The target was a bacterial SET domain-containing protein-lysine N-methyltransferase.

Target sequence: MREHSTFGRGVFAAESILAGEAIAMFDGEFYEEGDPDYPWEVDDYVLQFAEDRWRDSKGIARVLNHSCQPNIGIRNAFRLIAMRDIAPDEELCYDYAMAEDGQWQLDCQCGSPNCRGRMAGFAALPESVRESYQGFISHWLVEKYQLDSTWSGGPVDI

Starting binder sequence: MKLEKLILVLENGEVVPVINAIKDDEEASIMALDKDGKIVDVLAPKEDVDEIIELAKEKGLLKR

Predicted starting complex, target first:
Amino acid sequence: MREHSTFGRGVFAAESILAGEAIAMFDGEFYEEGDPDYPWEVDDYVLQFAEDRWRDSKGIARVLNHSCQPNIGIRNAFRLIAMRDIAPDEELCYDYAMAEDGQWQLDCQCGSPNCRGRMAGFAALPESVRESYQGFISHWLVEKYQLDSTWSGGPVDI
Amino acid sequence: MKLEKLILVLENGEVVPVINAIKDDEEASIMALDKDGKIVDVLAPKEDVDEIIELAKEKGLLKR
């Protein structure tokens, strides 16, 4: 089980960020299922973007914390977008279920008012929570669950 | 190129201002700043470094 620290690690807005603005990108090396070079020592930081593919991001996105009440979401696969206006000093968090799926469960200590108590993949999200994330879900999950294109949002102008 | 000024808080409690640069929806680069706003580290393609610096100066994110 991997803990997410709210006091010793995090990414925060330095200035106001407007809804729709791109904040960060998942970048870095790509890995497929069974890849012998997969970086197991940093598995907790690796982003899922397909049923059998992962990306080891090297930038700011790598260290973003989970929240059950997120203020950023995913556009397409690798782009992190402000879901609403964000004030200076707010922590930037996305819901890991926006990109991850599978049969895993971890305790959640995000502290939000609507905290679900558990972090898990997309399949475990309550329907109302999934609907609230429309426009911010990773493309591979839209394809996997046959959702329409509004769930992944359109191209984001930078 | 889009720039965002962010704050990293590290596991040891250190607070690091950064400029995060996003190019063409494909690449992200990062410049870490000291407390005076001067660049102390850059993780960016070499050919993009000058563009990032100039745009950050135009936006008032760096000391001139």

All structures and binding effects described here were computed, not measured.

## Trial 1

The first changes were E4→S, I7→L and L43→F. Binder E4 lay near the like-charged target E21, and L43 grazed target K58. Binder I7 paired its backbone with target F12 and packed against target A14. Predicted affinity was much lower, so the starting design remained the reference. The variant had no reliable pose, leaving the cause unclear.

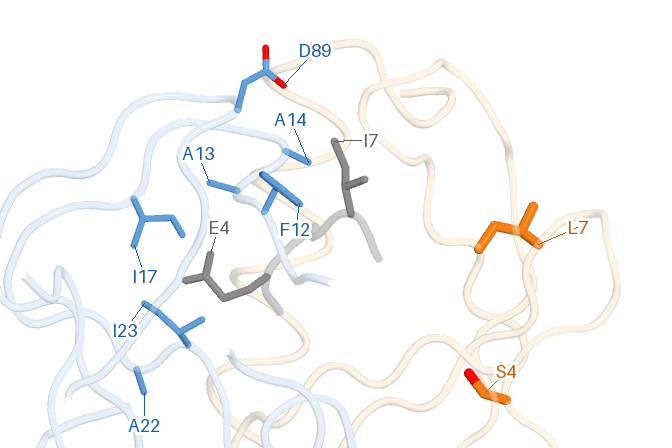
I7→L and E4→S overlaid on the reference pose near target F12, A14 and I17, with old side chains gray, new ones orange and target residues blue. Only one of the repeated predictions is pictured each time, with dashes for its possible hydrogen bonds; the discussion ignores those that don't recur across predictions.

## Trial 2

Next came E4→R, V15→A and A28→T. Binder E4 faced target E21, V15 had no stable contact, and A28 brushed target M25 and D27. The variant was a better predicted binder and became the reference.

R4 formed salt bridges with target E15 and E21, packed on I17 and hydrogen-bonded to the A22 backbone. T28 packed against target D27 and gained a backbone hydrogen bond to it, while binder L6 lost target I23. Turning charge repulsion into attraction probably helped, although no change was tested alone.

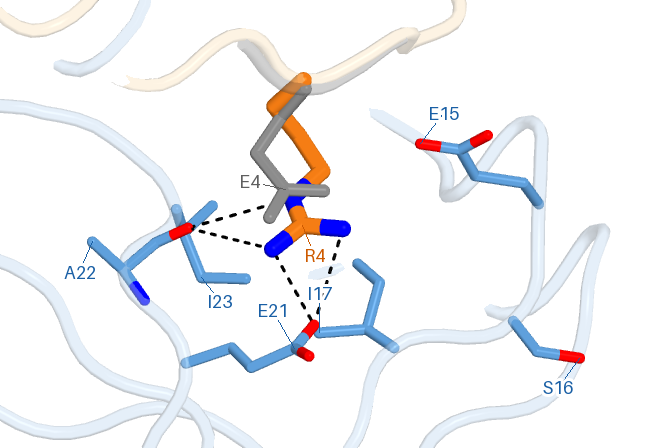
E4→R beside target E15, I17, E21 and A22.

## Trial 3

R4→K replaced the arginine bridging target E15 and E21, and E11→W replaced a glutamate resting on target R9. The pair was predicted to weaken binding greatly and was dropped. No dependable pose emerged. Lysine keeps the charge but lacks arginine's broad hydrogen-bonding group, which may have mattered; the bulky tryptophan could equally have been responsible.

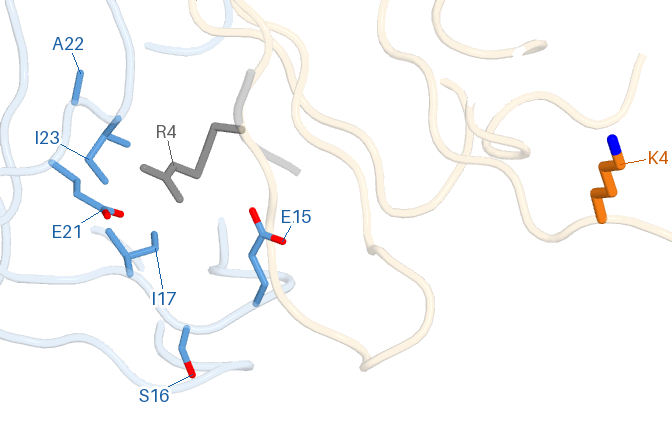
R4→K overlaid on the reference pose near target E15, E21 and A22.

## Trial 4

R4→E and T28→A restored two starting residues, replacing those that engaged target E15 and E21 and target D27, respectively. This variant was far inferior by the score, and the reference stood. Its placement was uncertain. Returning an acid to an acidic patch was plausibly harmful, but the starting design had docked with these same residues and differed only at position 15, so that explanation was incomplete.

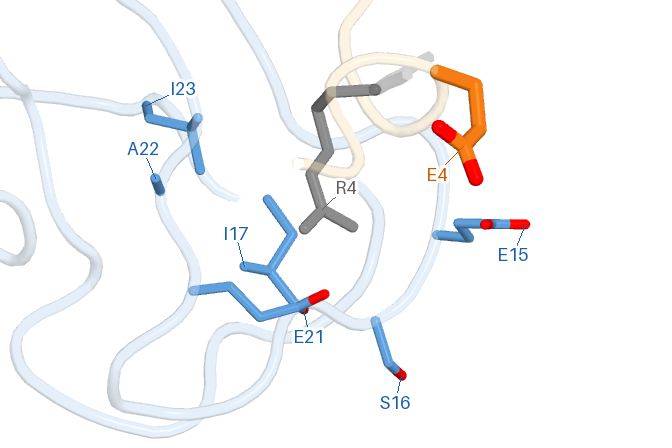
R4→E beside target E15, I17 and E21.

## Trial 5

E26→G in the binder's third strand was paired with L55→K in its helix. Neither old residue held a steady target contact. Predicted affinity rose, and both changes were carried forward. G26 only skimmed target M25 and D27, K55 made no lasting contact, and binder D25 lost its salt bridge to target R79. These contacts did not explain the gain, though removing an acid near target D27 may have contributed.

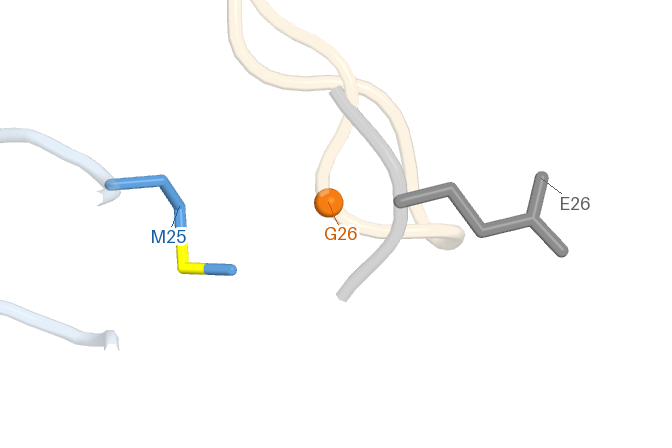
E26→G beside target M25.

## Trial 6

This trial combined I22→F, A56→L and L61→I. Binder I22 packed on target A24 and M25, A56 had no stable contact, and L61 grazed target E15. Predicted binding was essentially unchanged, so the reference was kept. F22 spread across target A22 through M25, while L56 and I61 held no contacts. The ring apparently fitted, but the wider coverage brought no net benefit.

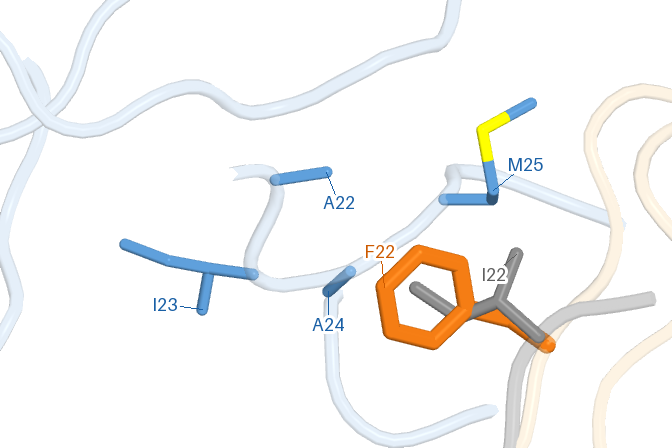
I22→F against target A22, I23, A24 and M25.

## Trial 7

The changes were L10→E, E11→Y and T28→H. Binder L10 lightly touched target R9, and E11 lay loosely along target F7 to R9. Binder T28 packed on target M25 and D27 and hydrogen-bonded to D27. The result was a much poorer predicted binder and was discarded. It could not be docked with confidence. Losing the threonine's bonds and crowding the target loop with tyrosine were both possible causes.

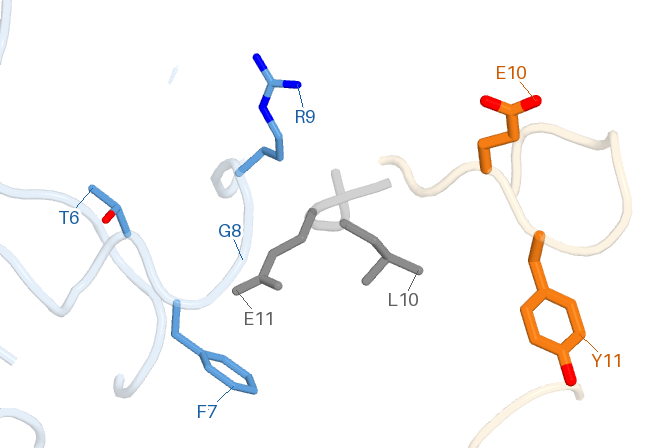
E11→Y and L10→E overlaid on the reference pose near target F7, G8 and R9.

## Trial 8

L8→M, L10→D and T28→E were made together. Binder L8 brushed target G10, V11 and V63, L10 brushed target R9, and T28 sat on target M25 and bonded to D27. The set was predicted to weaken binding and was not kept.

M8 reached target I60, and D10 remained peripheral. E28 packed on target A24 and M25 and bonded to the M25 backbone, but placed its negative charge near D27. Exchanging hydrogen bonds to that aspartate for repulsion was the likeliest cost.

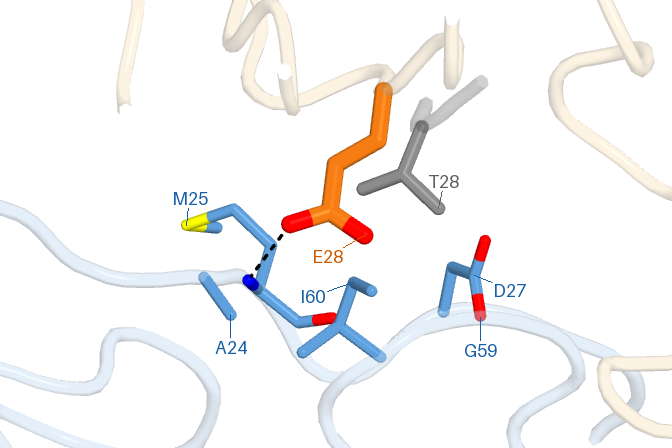
T28→E among target A24, M25 and D27.

## Trial 9

Here the binder received G26→E, T28→I and L61→N. G26 had skimmed target M25 and D27, T28 had bonded to target D27, and L61 had grazed target E15. Predicted affinity fell sharply, and the reference stayed. With no trustworthy pose, the reason could only be inferred: isoleucine is branched like threonine but has no hydroxyl, and E26 returned an acid to the neighborhood of target D27.

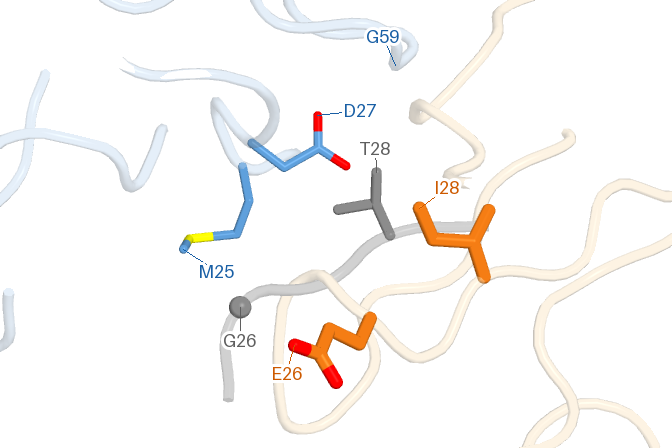
T28→I and G26→E overlaid on the reference pose near target M25, D27 and G59.

## Trial 10

S29→E and A44→P altered a strand residue and a loop residue, neither in steady contact with the target. The variant was inferior by the score and was set aside. Both new residues also stayed clear. Elsewhere, binder R4 picked up target I23, and binder K5 shifted its packing from target A14 to E15, adding a backbone hydrogen bond. Nothing in these contacts accounted for the decline.

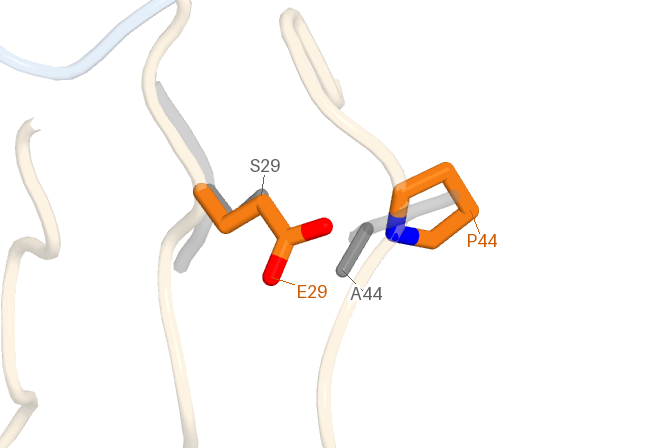
S29→E and A44→P, with no target residue close enough to show.

## Trial 11

L10→G, I22→V and L61→Y replaced residues that respectively brushed target R9, packed on target A24 and M25, and grazed target E15. Predicted affinity stayed about level, and the changes were not adopted. V22 kept target M25 but lost A24, Y61 packed on and hydrogen-bonded to target E15, and G10 remained marginal. Gains and losses may have cancelled, or each may have mattered little.

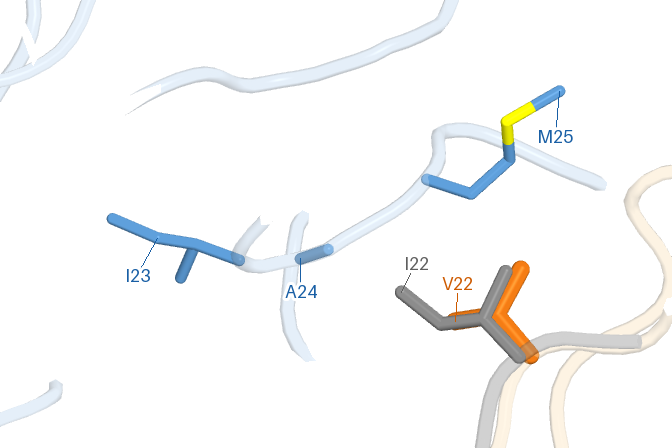
I22→V beside target I23, A24 and M25.

## Trial 12

R4→P, L6→E and I7→T all fell in the binder's first strand. R4 held target I17, E21 and A22, L6 packed on target V11 and I60, and I7 paired with target F12 and touched A14. Together they were predicted to weaken binding severely and were rejected. No credible pose was found. Proline removed the positive charge and suits strands poorly, while glutamate put a charge at a hydrophobic contact; either could have disrupted the interface.

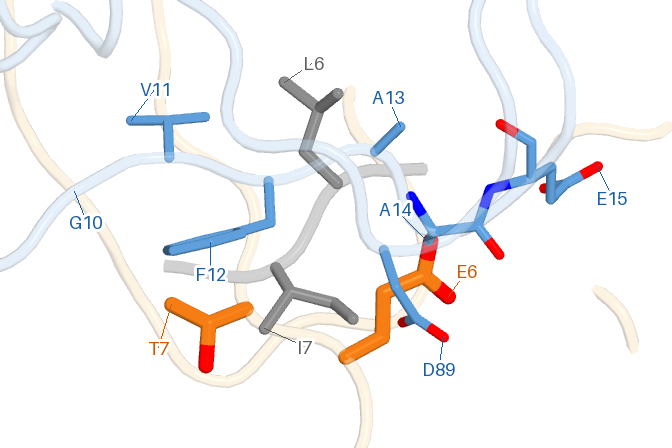
L6→E and I7→T overlaid on the reference pose near target V11, F12 and A14.

## Trial 13

P17→N, A44→P and E51→K changed the binder's second strand, a loop and the helix. None of the old residues had a stable target contact. The variant was superior by the score and became the reference.

The new residues made no steady contacts either. Binder R4 gained target I23 and binder K5 moved from target A14 to E15, but the same shifts had accompanied a decline in trial 10. An indirect effect was possible, since asparagine restores a backbone hydrogen-bond donor that proline lacks and could have steadied the strand.

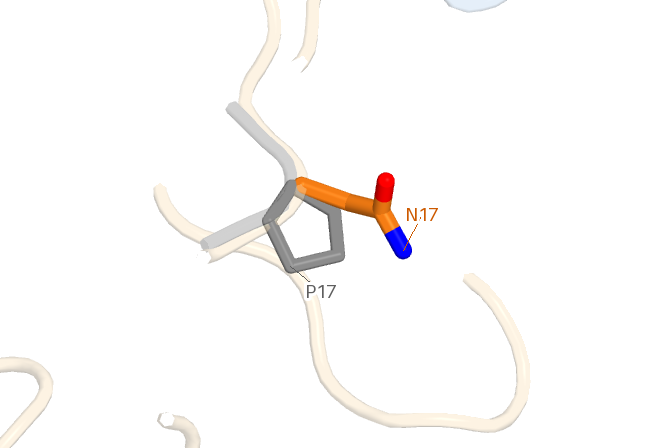
P17→N, with no target residue close enough to show.

## Trial 14

E11→D shortened a side chain packed on target G8, and G26→Y enlarged a residue that skimmed target M25 and D27. Predicted affinity was lower, so the reference was retained. D11 packed on target R9 and bonded to its backbone, but also came near the like-charged target E3. Y26 only brushed target M25. Repulsion at position 11 or the loss of glycine's flexibility might have explained the drop.

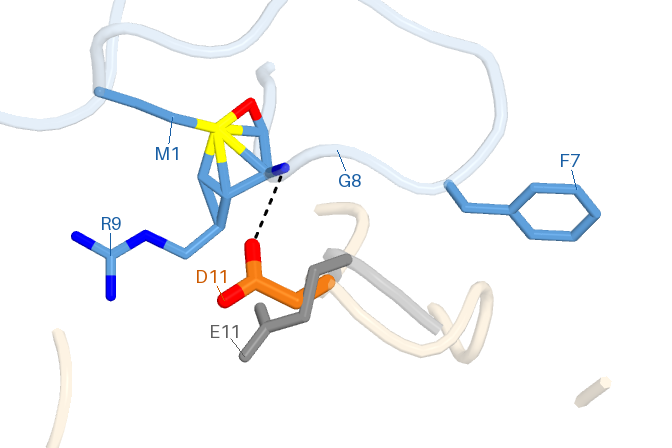
E11→D beside target F7, G8 and R9.

## Trial 15

S29→E, A32→I and L43→V involved binder positions with no lasting target contact. The variant was a comparable predicted binder and did not replace the reference. The new side chains stayed off the interface. Binder D48 gained a salt bridge with target R62, while binder I30 lost target G59. S29→E had also appeared in trial 10, so it was evidently not always costly.

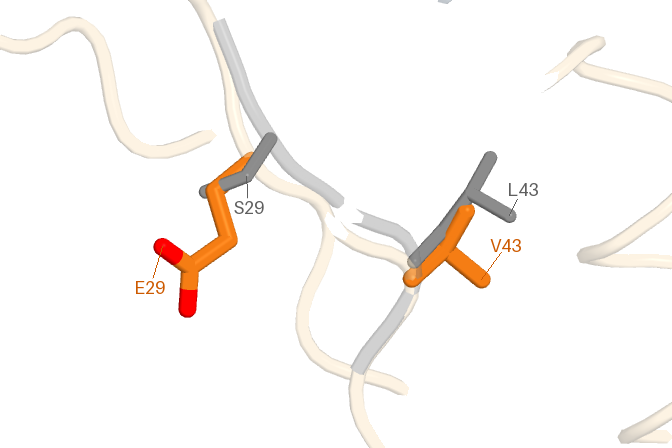
S29→E and L43→V, with no target residue close enough to show.

## Trial 16

The changes were I7→S, L10→Q and D48→S. Binder I7 paired with target F12 and packed on A13 and A14. Binder L10 lightly touched target G8 and R9, as D48 did target K58 and R62. The score was about the same, and the reference held. S7 lost the packing but kept the backbone pairing, while Q10 and S48 remained marginal. Position 7 therefore seemed to contribute mainly through its backbone.

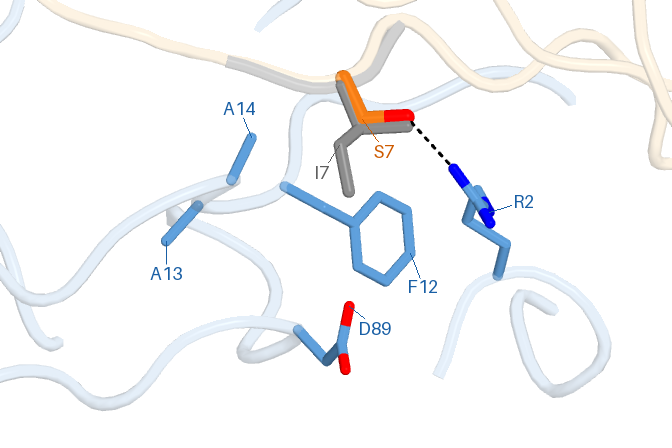
I7→S beside target F12, A13 and A14.

## Trial 17

I7→V, N20→F and D24→M were tried together. Binder I7 lay along target F12 to A14, N20 hydrogen-bonded to the target I23 backbone and packed on I60, and D24 had no steady contact. This was a far poorer predicted binder and was not kept.

V7 preserved the strand pairing, and M24 made no stable contact. F20 packed on target I23, A24, M25 and I60 but lost the hydrogen bond, and binder I22 lost target A24. Since even serine had been tolerated at position 7, N20→F was the main suspect, possibly leaving a target backbone group without its partner.

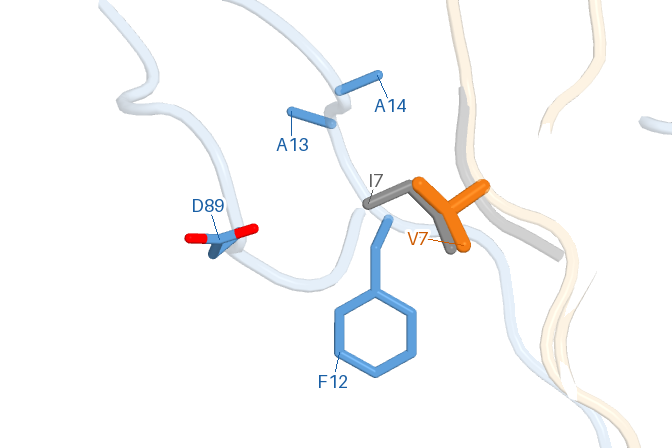
I7→V beside target F12, A13 and A14.

## What the target wants

The best design came from trial 13 and was a far better predicted binder than the start, with a confidently modelled interface. It carried E4→R, V15→A, P17→N, E26→G, A28→T, A44→P, E51→K and L55→K.

Final binder sequence: MKLRKLILVLENGEAVNVINAIKDDGETSIMALDKDGKIVDVLPPKEDVDKIIEKAKEKGLLKR

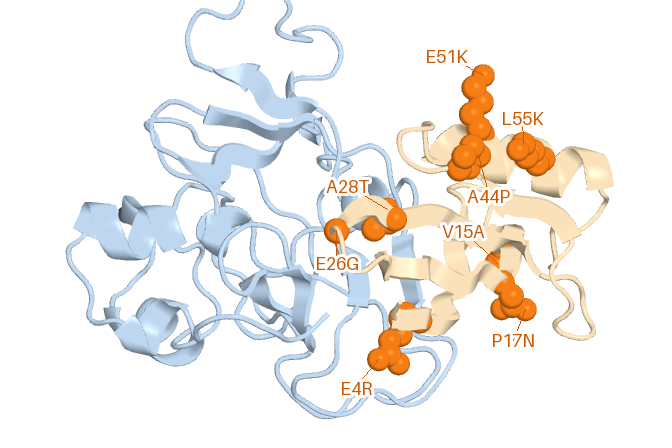
The final complex, with the target pale blue, the binder pale orange and side chains that differ from the start as orange spheres.

The predictions favored a binder strand paired with the target's backbone, through binder K5, I7 and V9 to target A14, F12 and G10. Hydrophobic binder residues L6, L8, I30 and V49 covered the patch formed by target V11, I60 and V63. From the helix, V49 also made a backbone bond to target K58, and D50 formed a salt bridge with target R9.

Polar partners appeared best at three binder positions: arginine at 4 for target E15 and E21, asparagine at 20 for the target I23 backbone, and threonine at 28 for target D27. Every variant that replaced one of these was a poorer predicted binder, although always alongside other changes. Position 22 accepted hydrophobic side chains of several sizes against target M25, and positions 7, 10 and 61 allowed some variety.

The predictions argued against acids near target E21 or D27, proline or a buried charge in the pairing strand, and large aromatics at binder positions 11, 20 and 26. Extra packing was not enough to raise predicted affinity, particularly where it displaced a hydrogen bond.